Substitutions in a nanobody modelled against an AAA+ lid domain protein

The target is the AAA ATPase AAA+ lid domain-containing protein from Euteleostomi: MGQREQILKLILENESVDHSVNLVDVSRETDGFSGSDLREMCRDAALLCVRDFVHAQNDSPTEDFIRPIHQSDLQKAVGKMKKSKMAGGHGGLLHAALD

The starting binder is a nanobody, numbered sequentially along its chain: EVQLQASGGGLVQAGGSLRLSCAASGRISGDNLMAWFRQAPGKEREFVTAILLSDGSTSYTDSVKGRFTISRDNAKNTVYLEMNSLKPEDTAVYYCATIILLGGGGGFRRGGGAYWGQGTQVTVSS

Structure prediction before any mutation:
Amino acid sequence: MGQREQILKLILENESVDHSVNLVDVSRETDGFSGSDLREMCRDAALLCVRDFVHAQNDSPTEDFIRPIHQSDLQKAVGKMKKSKMAGGHGGLLHAALD
Amino acid sequence: EVQLQASGGGLVQAGGSLRLSCAASGRISGDNLMAWFRQAPGKEREFVTAILLSDGSTSYTDSVKGRFTISRDNAKNTVYLEMNSLKPEDTAVYYCATIILLGGGGGFRRGGGAYWGQGTQVTVSS
């Protein structure tokens, strides 16, 4: 069992997480991530759930929940962290901005 | 630990205004969701409004749109609820609450990870 998978389990152990979430897959995608990187990533995933609550625009939201974290939330958070670590990607966008 | 203190309630005539405050102390991050709920006698607690501190986005239940405004003073860790054009049906105990990210799942659900303040009574007379 990978060290990163164990860290993810600990970070999320008291959170509402969809049963289909696969932390083995997340750990494979996060090679080189520190424990603090993994915690920040999980915070970003949880934030997407909270944003959905605020943006839902229900007339009378049934107010006893914020939706569970799904695999897609974690995948988006992994992607965000990878982009941050790679310093923003290719120079193509920068060339367009200078034009 | 997070402690929330709601204040500013009182008795006001219909058409009047009140401003509620919710002061937070303890460990609060800038990513929190802060919300107001209310509970009228004999009714379930209902959502009123929320502000997401990370981007300032807000939501309101339809019955208060255009009359209530949620705002934040970042310097004071305080959230405000400006209530205008008050109606007798706004009479309730108003509660503020916050969600700490990774602070326990379930949101505002019973047994969830939200922190709740003590309520402040708002009474709107005809």
């Amino acid at each position: 069992m990978g060290q990163r998978e164990q860290i993810l389990k600990l970070i999320l152990e008291n959170e509402s997480v969809d049963h289909s979430v696969n932390l083995v897959d997340v750990s494979r995608e996060t090679d080189g991530f520190s424990g603090s990187d993994l915690r920040e990533m999980c915070r970003d995933a949880a934030l997407l759930c909270v944003r959905d609550f605020v943006h839902a625009q229900n007339d009378s939201p049934t107010e006893d929940f914020i939706r569970p974290i799904h695999q897609s939330d974690l995948q988006k958070a992994v992607g965000k962290m990878k982009k941050s670590k790679m310093a923003g990607g290719h120079g193509g966008l920068l060339h367009a901005a200078l034009d | 630990e997070v402690q929330l203190q709601a204040s500013g309630g009182g008795l006001v005539q219909a058409g009047g205004s009140l401003r509620l405050s919710c002061a937070a102390s303890g460990r609060i991050s800038g990513d929190n969701l802060m919300a107001w709920f209310r509970q009228a006698p004999g009714k379930e607690r209902e959502f009123v409004t929320a502000i997401l501190l990370s981007d300032g986005s807000t939501s309101y239940t339809d019955s208060v749109k255009g009359r209530f405004t949620i705002s934040r003073d970042n310097a004071k860790n305080t959230v405000y609820l400006e209530m205008n054009s008050l109606k007798p049906e706004d009479t309730a105990v108003y509660y503020c609450a916050t969600i700490i990210l990774l602070g326990g799942g379930g949101g505002f659900r019973r047994g969830g990870g939200a922190y709740w303040g003590q309520g402040t009574q708002v009474t709107v007379s005809s």

All structures and binding effects described here are computed predictions, not experimental measurements.

1. The first mutant is S59E+L102F. Binder Ser59, in CDR2, lies against target Val54, while Leu102, in CDR3, packs against target Ile11, Glu15, Cys42 and Arg43. The mutant's affinity is estimated to be lower than that of the starting design, which remains the baseline. No reliable pose emerges, so new contacts cannot be read. A charge beside valine or a rigid ring in the leucine's place could each be responsible.

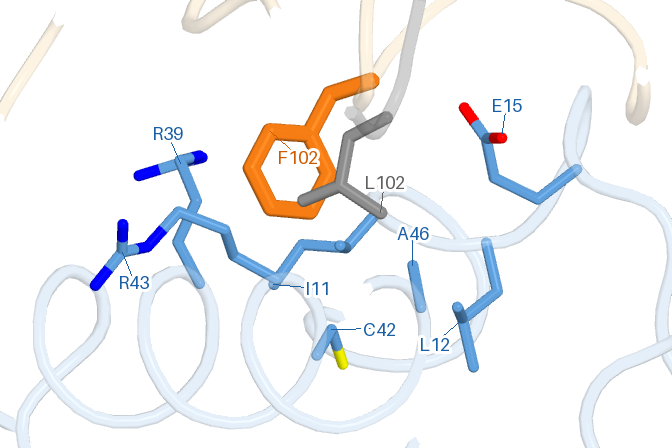
L102F is shown near target Ile11, Glu15, Cys42 and Arg43, with the old side chain gray, the new one orange and target residues blue. Here and below, any dashes link polar atoms that lie close in one sampled model; some don't hold up in repeat predictions, and the text doesn't count them.

2. S54A+S59L replaces two CDR2 serines. Binder Ser54 grazes target Leu47, and Ser59 rests on target Val54. Checked in silico, the pair looks like an upgrade and becomes the baseline. Ala54 only brushes target Arg43, but Leu59 spans target Val50, Arg51 and Val54. The pose shifts: binder Asp31 gains a salt bridge to target Arg39, and binder Phe47 gains packing on target Val54 and a backbone hydrogen bond to Gln57, while a few other contacts lapse. Covering a nonpolar stretch of helix with leucine is a plausible source of the gain, although neither substitution is tested alone.

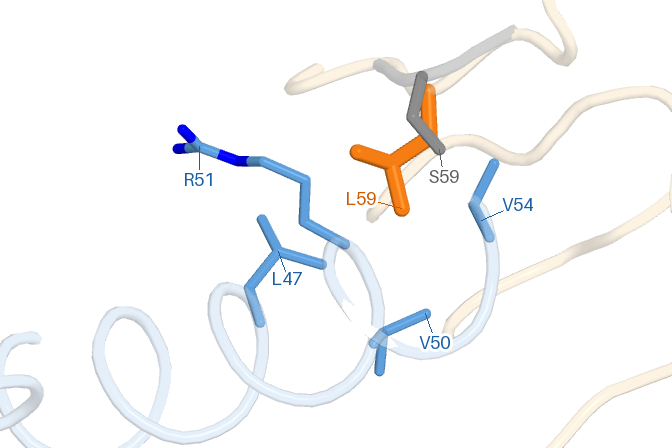
S59L is shown with target Leu47, Val50, Arg51 and Val54, the old binder overlaid on the new pose.

3. In L33W+F108M, the substituted binder residues are CDR1 Leu33, which contacts target Leu47 and Val50, and CDR3 Phe108, which contacts target Phe53. Interaction with the target is predicted to be strongly disfavoured, and the baseline stands. The complex cannot be placed with confidence. Tryptophan may be too large for its site, and methionine gives up a contact between aromatic rings.

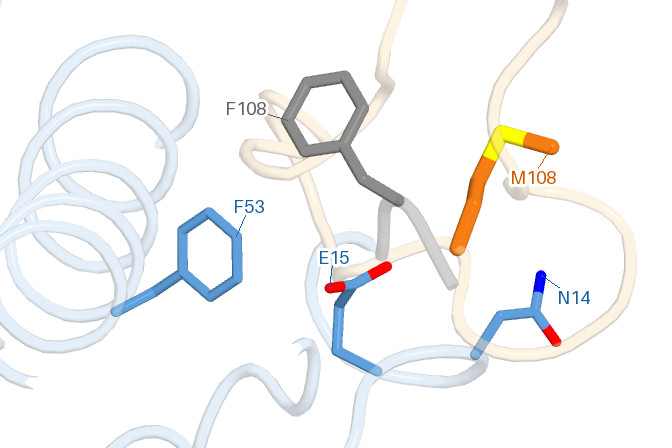
F108M is shown with target Asn14, Glu15 and Phe53, the mutant overlaid on the earlier pose.

4. I100E changes a binder CDR3 residue that has no persistent contact with the target. Relative to the baseline it is predicted to benefit binding, and it is carried forward. Glu100 makes no lasting contact either, though nearby binder Leu102 picks up packing on target Ile11, as seen in the starting design. The contacts explain little here; an indirect effect on the loop is possible.

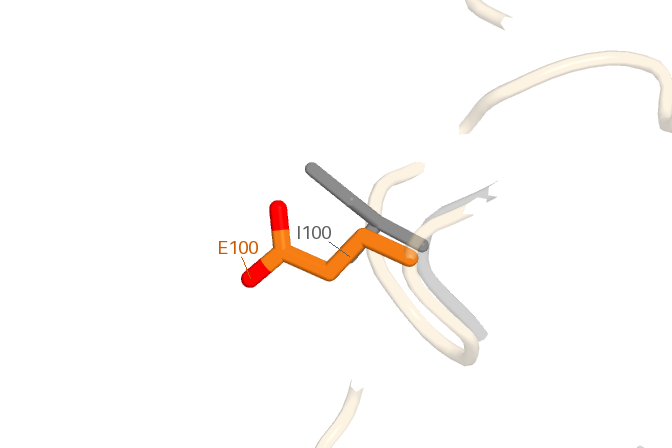
I100E is shown with no target residue close enough to be drawn.

5. D31V+G103S alters two polar links. Binder Asp31, in CDR1, forms salt bridges with target Arg39 and Arg43, and binder Gly103 makes a backbone hydrogen bond to target Glu15. The model suggests that affinity is left far lower than before, so neither substitution is kept. No dependable pose is found. Valine cannot pair with the arginines, and serine may restrict a backbone that needs glycine's freedom.

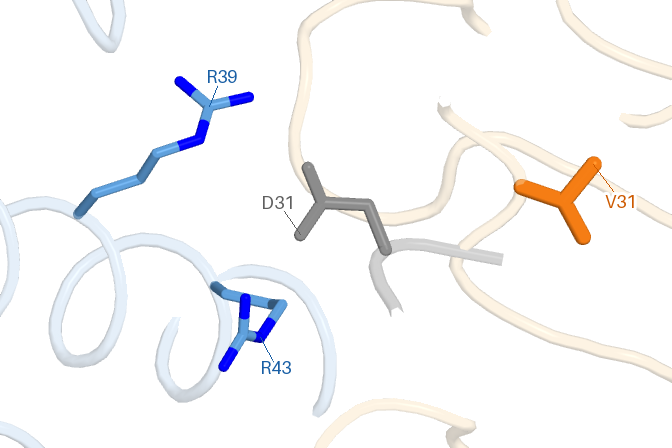
D31V is shown with target Arg39 and Arg43, the mutant overlaid on the earlier pose.

6. The next mutant is D55E+L102M. Binder Asp55, in CDR2, sits near the like charge of target Asp44, and binder Leu102 now packs against target Ile11, Glu15, Arg39, Cys42 and Arg43. Affinity is estimated to be much lower than that of the baseline, which is retained. Glu55 leaves the like charges close together. Met102 keeps Ile11, Cys42 and Arg43 and makes a backbone hydrogen bond to Glu15, but no longer packs on Glu15 or Arg39; binder Leu101 also loses target Arg43. An unbranched chain may fill this site less well than leucine.

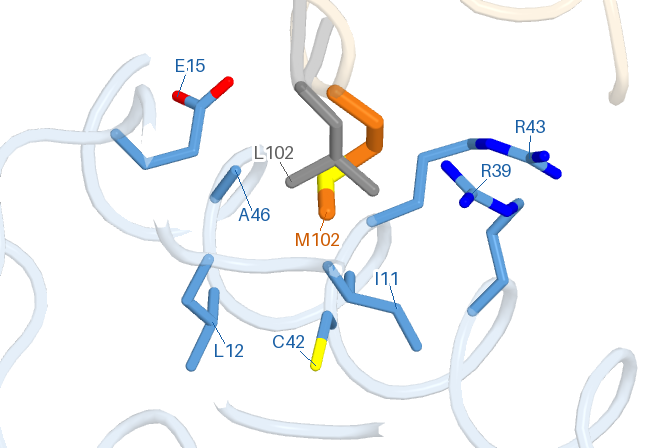
L102M is shown among target Ile11, Glu15, Arg39, Cys42 and Arg43.

7. S57F+L101Q involves binder Ser57, a CDR2 residue at the edge of target Leu47, and binder Leu101, which lies on target Arg43 and Leu47. In silico this looks like a large downgrade, and it is set aside. Binder Phe57 and Leu52 both gain packing on target Leu47, but Gln101 merely skims target Glu15, and binder Leu102 loses target Ile11. A polar amide probably suits the helix surface poorly, and the added CDR2 contacts do not appear to compensate.

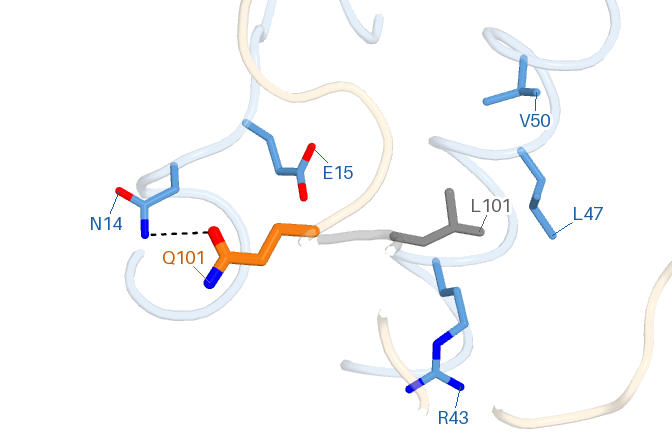
L101Q is shown with target Glu15, Arg43, Leu47 and Val50.

8. L59S+L102F exchanges two binder leucines. Leu59 covers target Val50, Arg51, Val54 and Leu98, while Leu102 occupies its site around target Cys42. Under this mutant, interaction is expected to be heavily disfavoured, leaving the baseline unchanged. The model settles on no trustworthy pose. That is also true of the first mutant with Phe102, but both carry a polar residue at binder position 59, so the ring cannot be singled out.

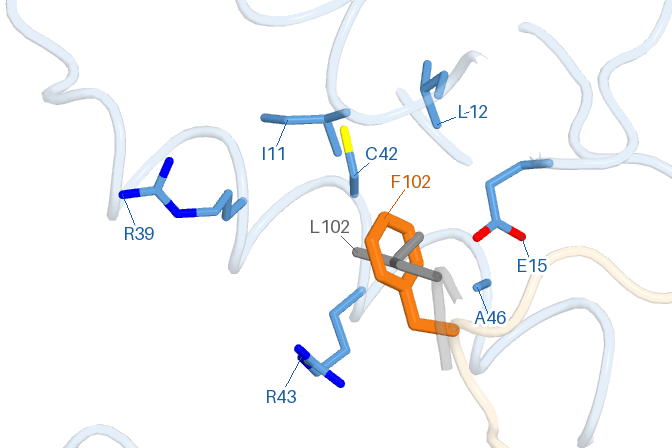
L102F is shown with target Ile11, Leu12, Glu15, Cys42 and Arg43.

9. G103Y+G104H puts rings on two binder CDR3 glycines, each of which makes a backbone hydrogen bond to target Glu15. The pair is likely, by prediction, to be detrimental to binding and is not adopted. Tyr103 packs on target Asn14, and His104 bonds to that residue backbone to backbone. Both bonds to Glu15 disappear, as does packing of binder Leu102 on target Glu15 and binder Leu52 on target Arg43. The side chains seem to draw the loop away from a close approach that glycine permits.

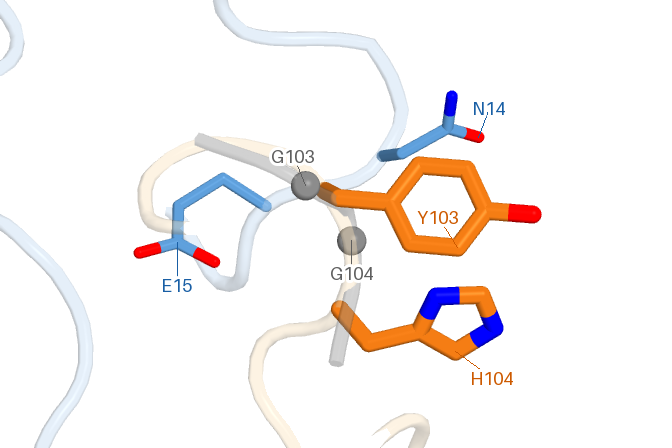
G103Y+G104H is shown beside target Asn14 and Glu15.

10. L59E+F108Y changes binder Leu59, on the target patch around Val50 and Val54, and binder Phe108, now only lightly touching target Phe53. The model suggests a large fall in affinity, and the baseline holds. Tyr108 reaches target Ile66, but Glu59 has no stable contact. The pose moves, and binder Phe47 loses its packing on target Phe53 and its hydrogen bond to Gln57. A carboxylate is probably a poor match for this patch, even with target Arg51 nearby.

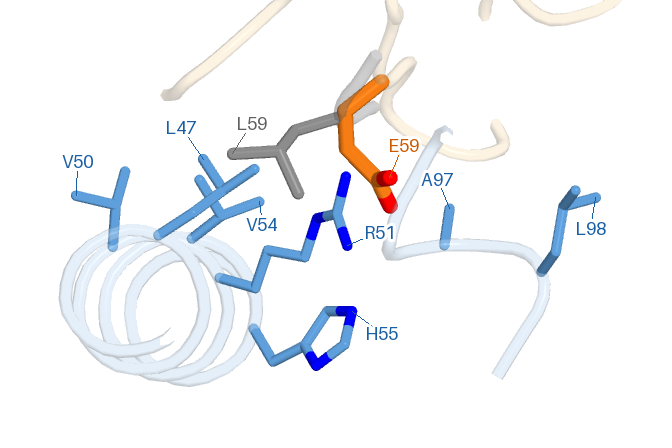
L59E is shown with target Val50, Arg51, Val54 and Leu98.

11. L59V+L102R again replaces binder Leu59, over target Val50, Arg51, Val54 and Leu98, and binder Leu102, between target Ile11 and Arg43. Affinity is estimated to be far below that of the baseline, and the mutant is dropped. The shorter Val59 keeps only Arg51 and Val54, while Arg102 just brushes Ile11 and Glu15. Binder Leu101 loses target Arg43, and binder Gly103 loses its bond to target Glu15. Target Arg39 and Arg43 may repel the incoming arginine.

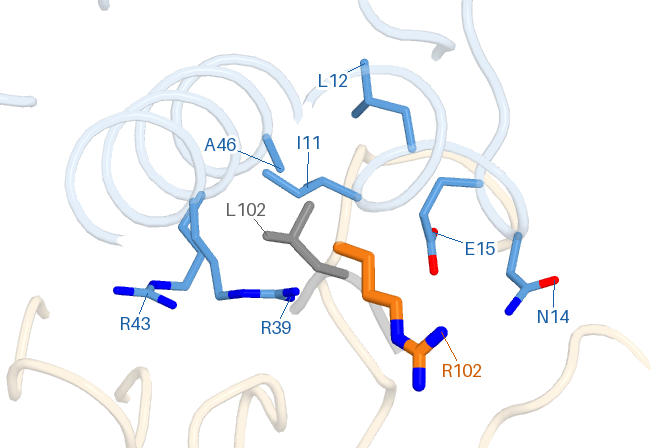
L102R is shown with target Ile11, Glu15, Arg39 and Arg43.

12. G106D+G107R adds side chains farther along CDR3. Binder Gly106 has no consistent target contact, and Gly107 only grazes target Ile66. Checked computationally, the pair looks like an improvement and becomes the baseline. Asp106 packs on target Phe65 and bonds backbone to backbone with Ile66, while Arg107 packs on target Asp64 and Phe65. Binder Phe108 adds a backbone bond to Asp64 and packing on Ile66, and binder Arg109 trades packing on Asp64 for a salt bridge. Together the substitutions appear to settle a flexible segment against this target loop.

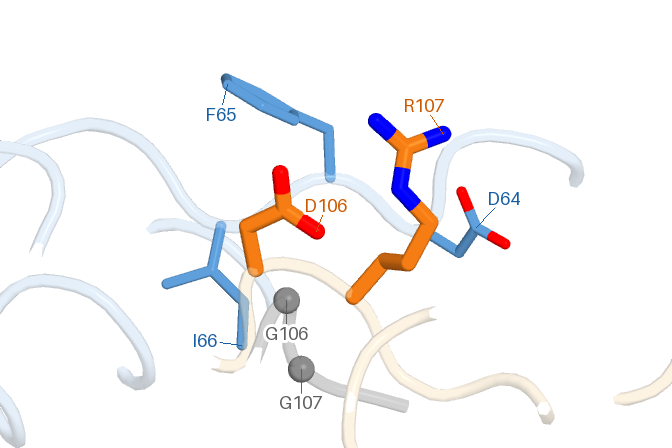
G106D+G107R is shown alongside target Asp64, Phe65 and Ile66.

13. L33A shortens the binder CDR1 side chain that contacts target Leu47 and Val50. Interaction is predicted to be strongly disfavoured, so Leu33 stays. No convincing pose is obtained. Because the substitution is made alone, it points directly to the importance of this leucine, probably as nonpolar filling against the helix. The earlier Trp33 mutant is consistent with a need for the right size and shape.

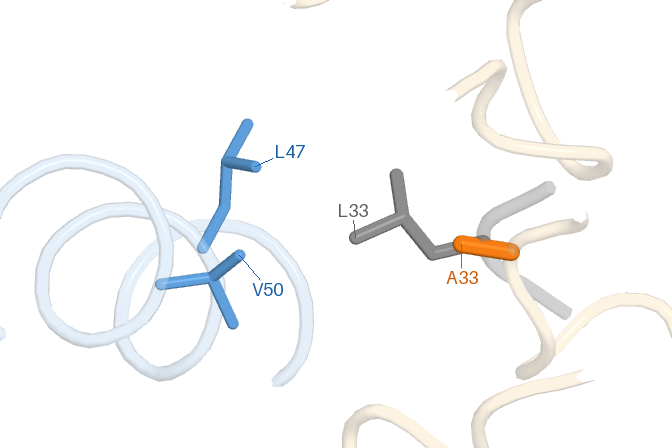
L33A is shown with target Leu47 and Val50.

14. G30S+I99P affects two marginal contacts, those of binder Gly30 in CDR1 with target Arg43 and binder Ile99 in CDR3 with target Ile66. The pair is predicted to be highly detrimental relative to the baseline and is discarded. The pose is too uncertain to interpret. Removing a glycine and introducing a proline both restrict backbone geometry, so altered loop shape is a possible cause.

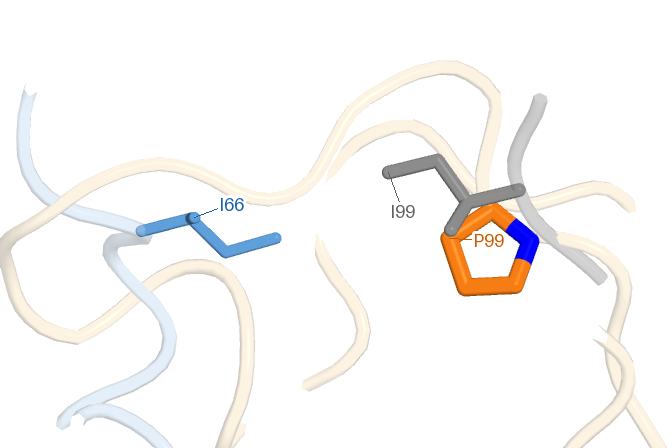
I99P is shown near target Ile66, the mutant overlaid on the earlier pose.

15. L59F+L102I keeps both binder positions hydrophobic. Leu59 packs on target Val50, Arg51 and Val54; Leu102 packs on target Ile11, Glu15, Arg39, Cys42 and Arg43, with a backbone hydrogen bond to Glu15. The model suggests that affinity ends up lower than before, and both leucines are retained. Phe59 extends to target Leu47, which binder Leu33 ceases to contact. Ile102 loses Ile11 and Arg39, and binder Leu101 loses target Arg43. Despite some new packing elsewhere, shape seems to matter as well as hydrophobicity.

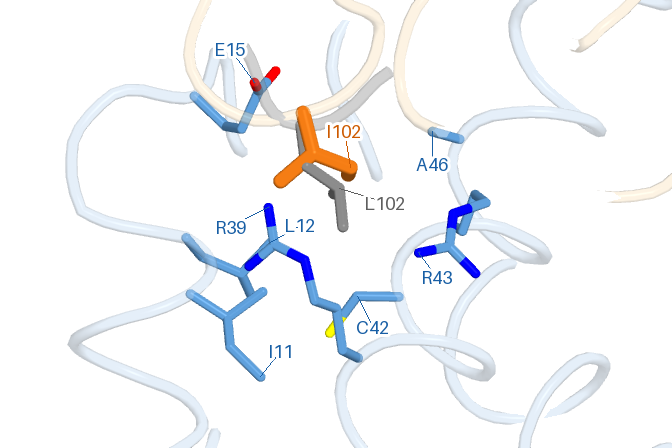
L102I is shown among target Ile11, Glu15, Arg39, Cys42 and Arg43.

16. R109G+R110E replaces two binder CDR3 arginines. Arg109 forms a salt bridge with target Asp64, whereas Arg110 has no regular target contact. The mutant's affinity is estimated to be higher than that of the baseline, which it replaces. Gly109 makes a backbone hydrogen bond to Asp64, and binder Arg107 takes over the salt bridge. Glu110 stays out of contact, and binder Phe108 loses its links to target Asp64 and Ile66. One arginine may be enough for Asp64, with less crowding of positive charge in the loop, though the contacts alone do not establish this.

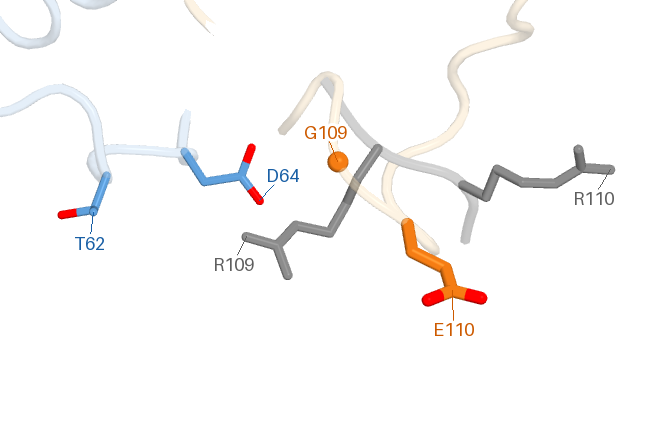
R109G+R110E is shown with target Thr62 and Asp64.

17. I99V+G104R changes binder Ile99, which lightly touches target Ile66, and binder Gly104, whose backbone bonds to target Glu15. In silico the mutant looks like a severe downgrade, and the baseline is kept. Val99 makes no steady contact, and Arg104 only skims target Asn14. Binder Gly103 also loses its bond to Glu15, while binder Asp106 leaves target Phe65 and Ile66 and approaches the like charge of Glu15. CDR3 appears to be displaced from both of these attachment points.

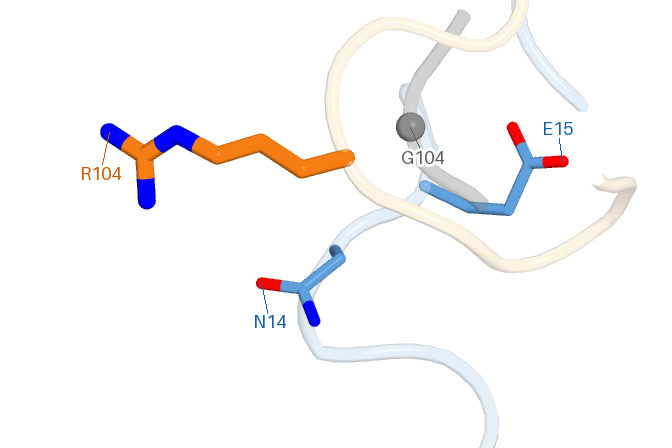
G104R is shown beside target Asn14 and Glu15.

18. I99V is now made alone, removing one carbon from the binder side chain at the fringe of target Ile66. Interaction is predicted to be greatly disfavoured, and Ile99 remains. Val99 is again out of contact, binder Asp106 again loses target Phe65 and Ile66, and binder Phe37 loses target Phe53. This substitution thus suffices for a large predicted loss, so the previous result cannot be assigned to Arg104. Ile99 may support the arrangement of CDR3, which would also fit the Pro99 mutant.

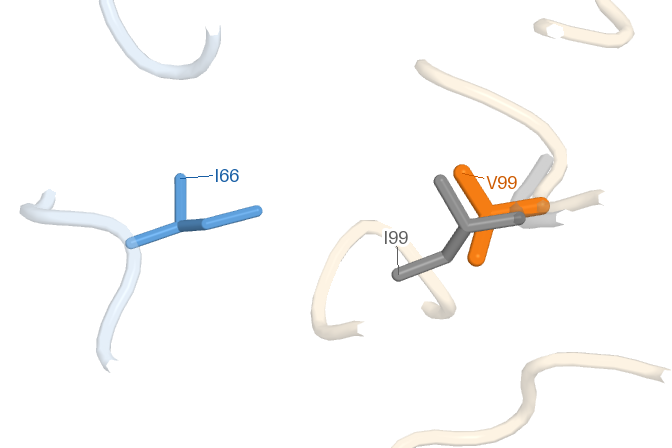
I99V is shown near target Ile66.

19. L59S+R107G restores two starting residues. Binder Leu59 lies across target Val50, Arg51 and Val54, and binder Arg107 packs on target Asp64 and Phe65 and forms a salt bridge with Asp64. The pair is expected to be very detrimental to binding and is not kept. In a shifted pose, Ser59 hydrogen-bonds to the backbone of target Val54 and touches Val54 and Gln57, while Gly107 only grazes the target loop. Binder Asp31 loses its salt bridge to target Arg39. The new contacts apparently do not replace the lost nonpolar cover and charge pairing.

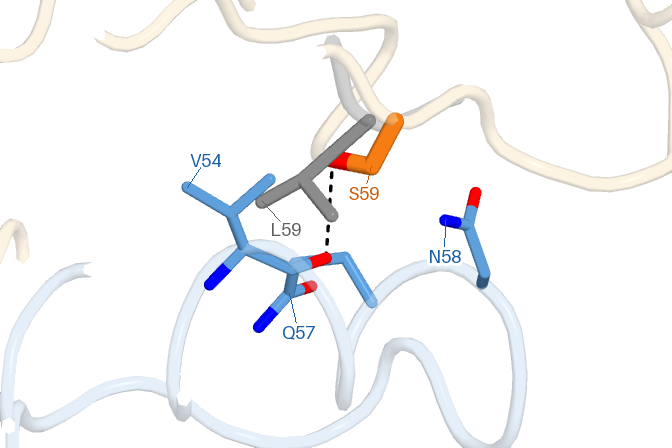
L59S is shown with target Val54, Gln57 and Asn58, the old binder overlaid on the new pose.

The best design is mutant 16, which carries S54A+S59L+I100E+G106D+G107R+R109G+R110E. It has a confidently modelled interface and is predicted to bind far better than the starting nanobody.

Its sequence is: EVQLQASGGGLVQAGGSLRLSCAASGRISGDNLMAWFRQAPGKEREFVTAILLADGSTLYTDSVKGRFTISRDNAKNTVYLEMNSLKPEDTAVYYCATIELLGGGDRFGEGGGAYWGQGTQVTVSS

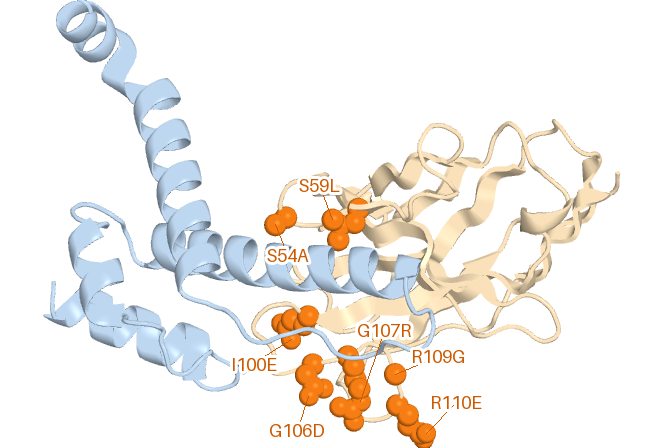
The final complex is shown with the target pale blue, the binder pale orange and the side chains that differ from the start as orange spheres.

The predictions favour medium-sized hydrophobic side chains along the target's helices. Binder Leu33 meets target Val50, Leu59 covers Val50, Arg51 and Val54, Leu101 lies on Arg43, Ala46 and Leu47, and Leu102 fits among Ile11, Glu15, Arg39, Cys42 and Arg43. Every mutant that replaces one of these leucines is predicted to bind less well, although only Leu33 is tested alone. Binder Phe37, Phe47 and Phe108 add aromatic packing around target Phe53.

The favoured polar contacts are an aspartate at binder position 31 for target Arg39 and Arg43, and glycines at 103 and 104 whose backbones reach target Glu15. The target loop from Asp64 to Ile66 is met by binder Asp106, Arg107 and Gly109, with a single arginine pairing with Asp64. Away from direct contact, the predictions prefer glutamate to isoleucine at binder position 100, and isoleucine to valine at 99. They argue against shrinking, enlarging or adding polarity to the four leucines, against bulky residues on the glycines facing Glu15, and against assuming that a residue with little target contact is free to change.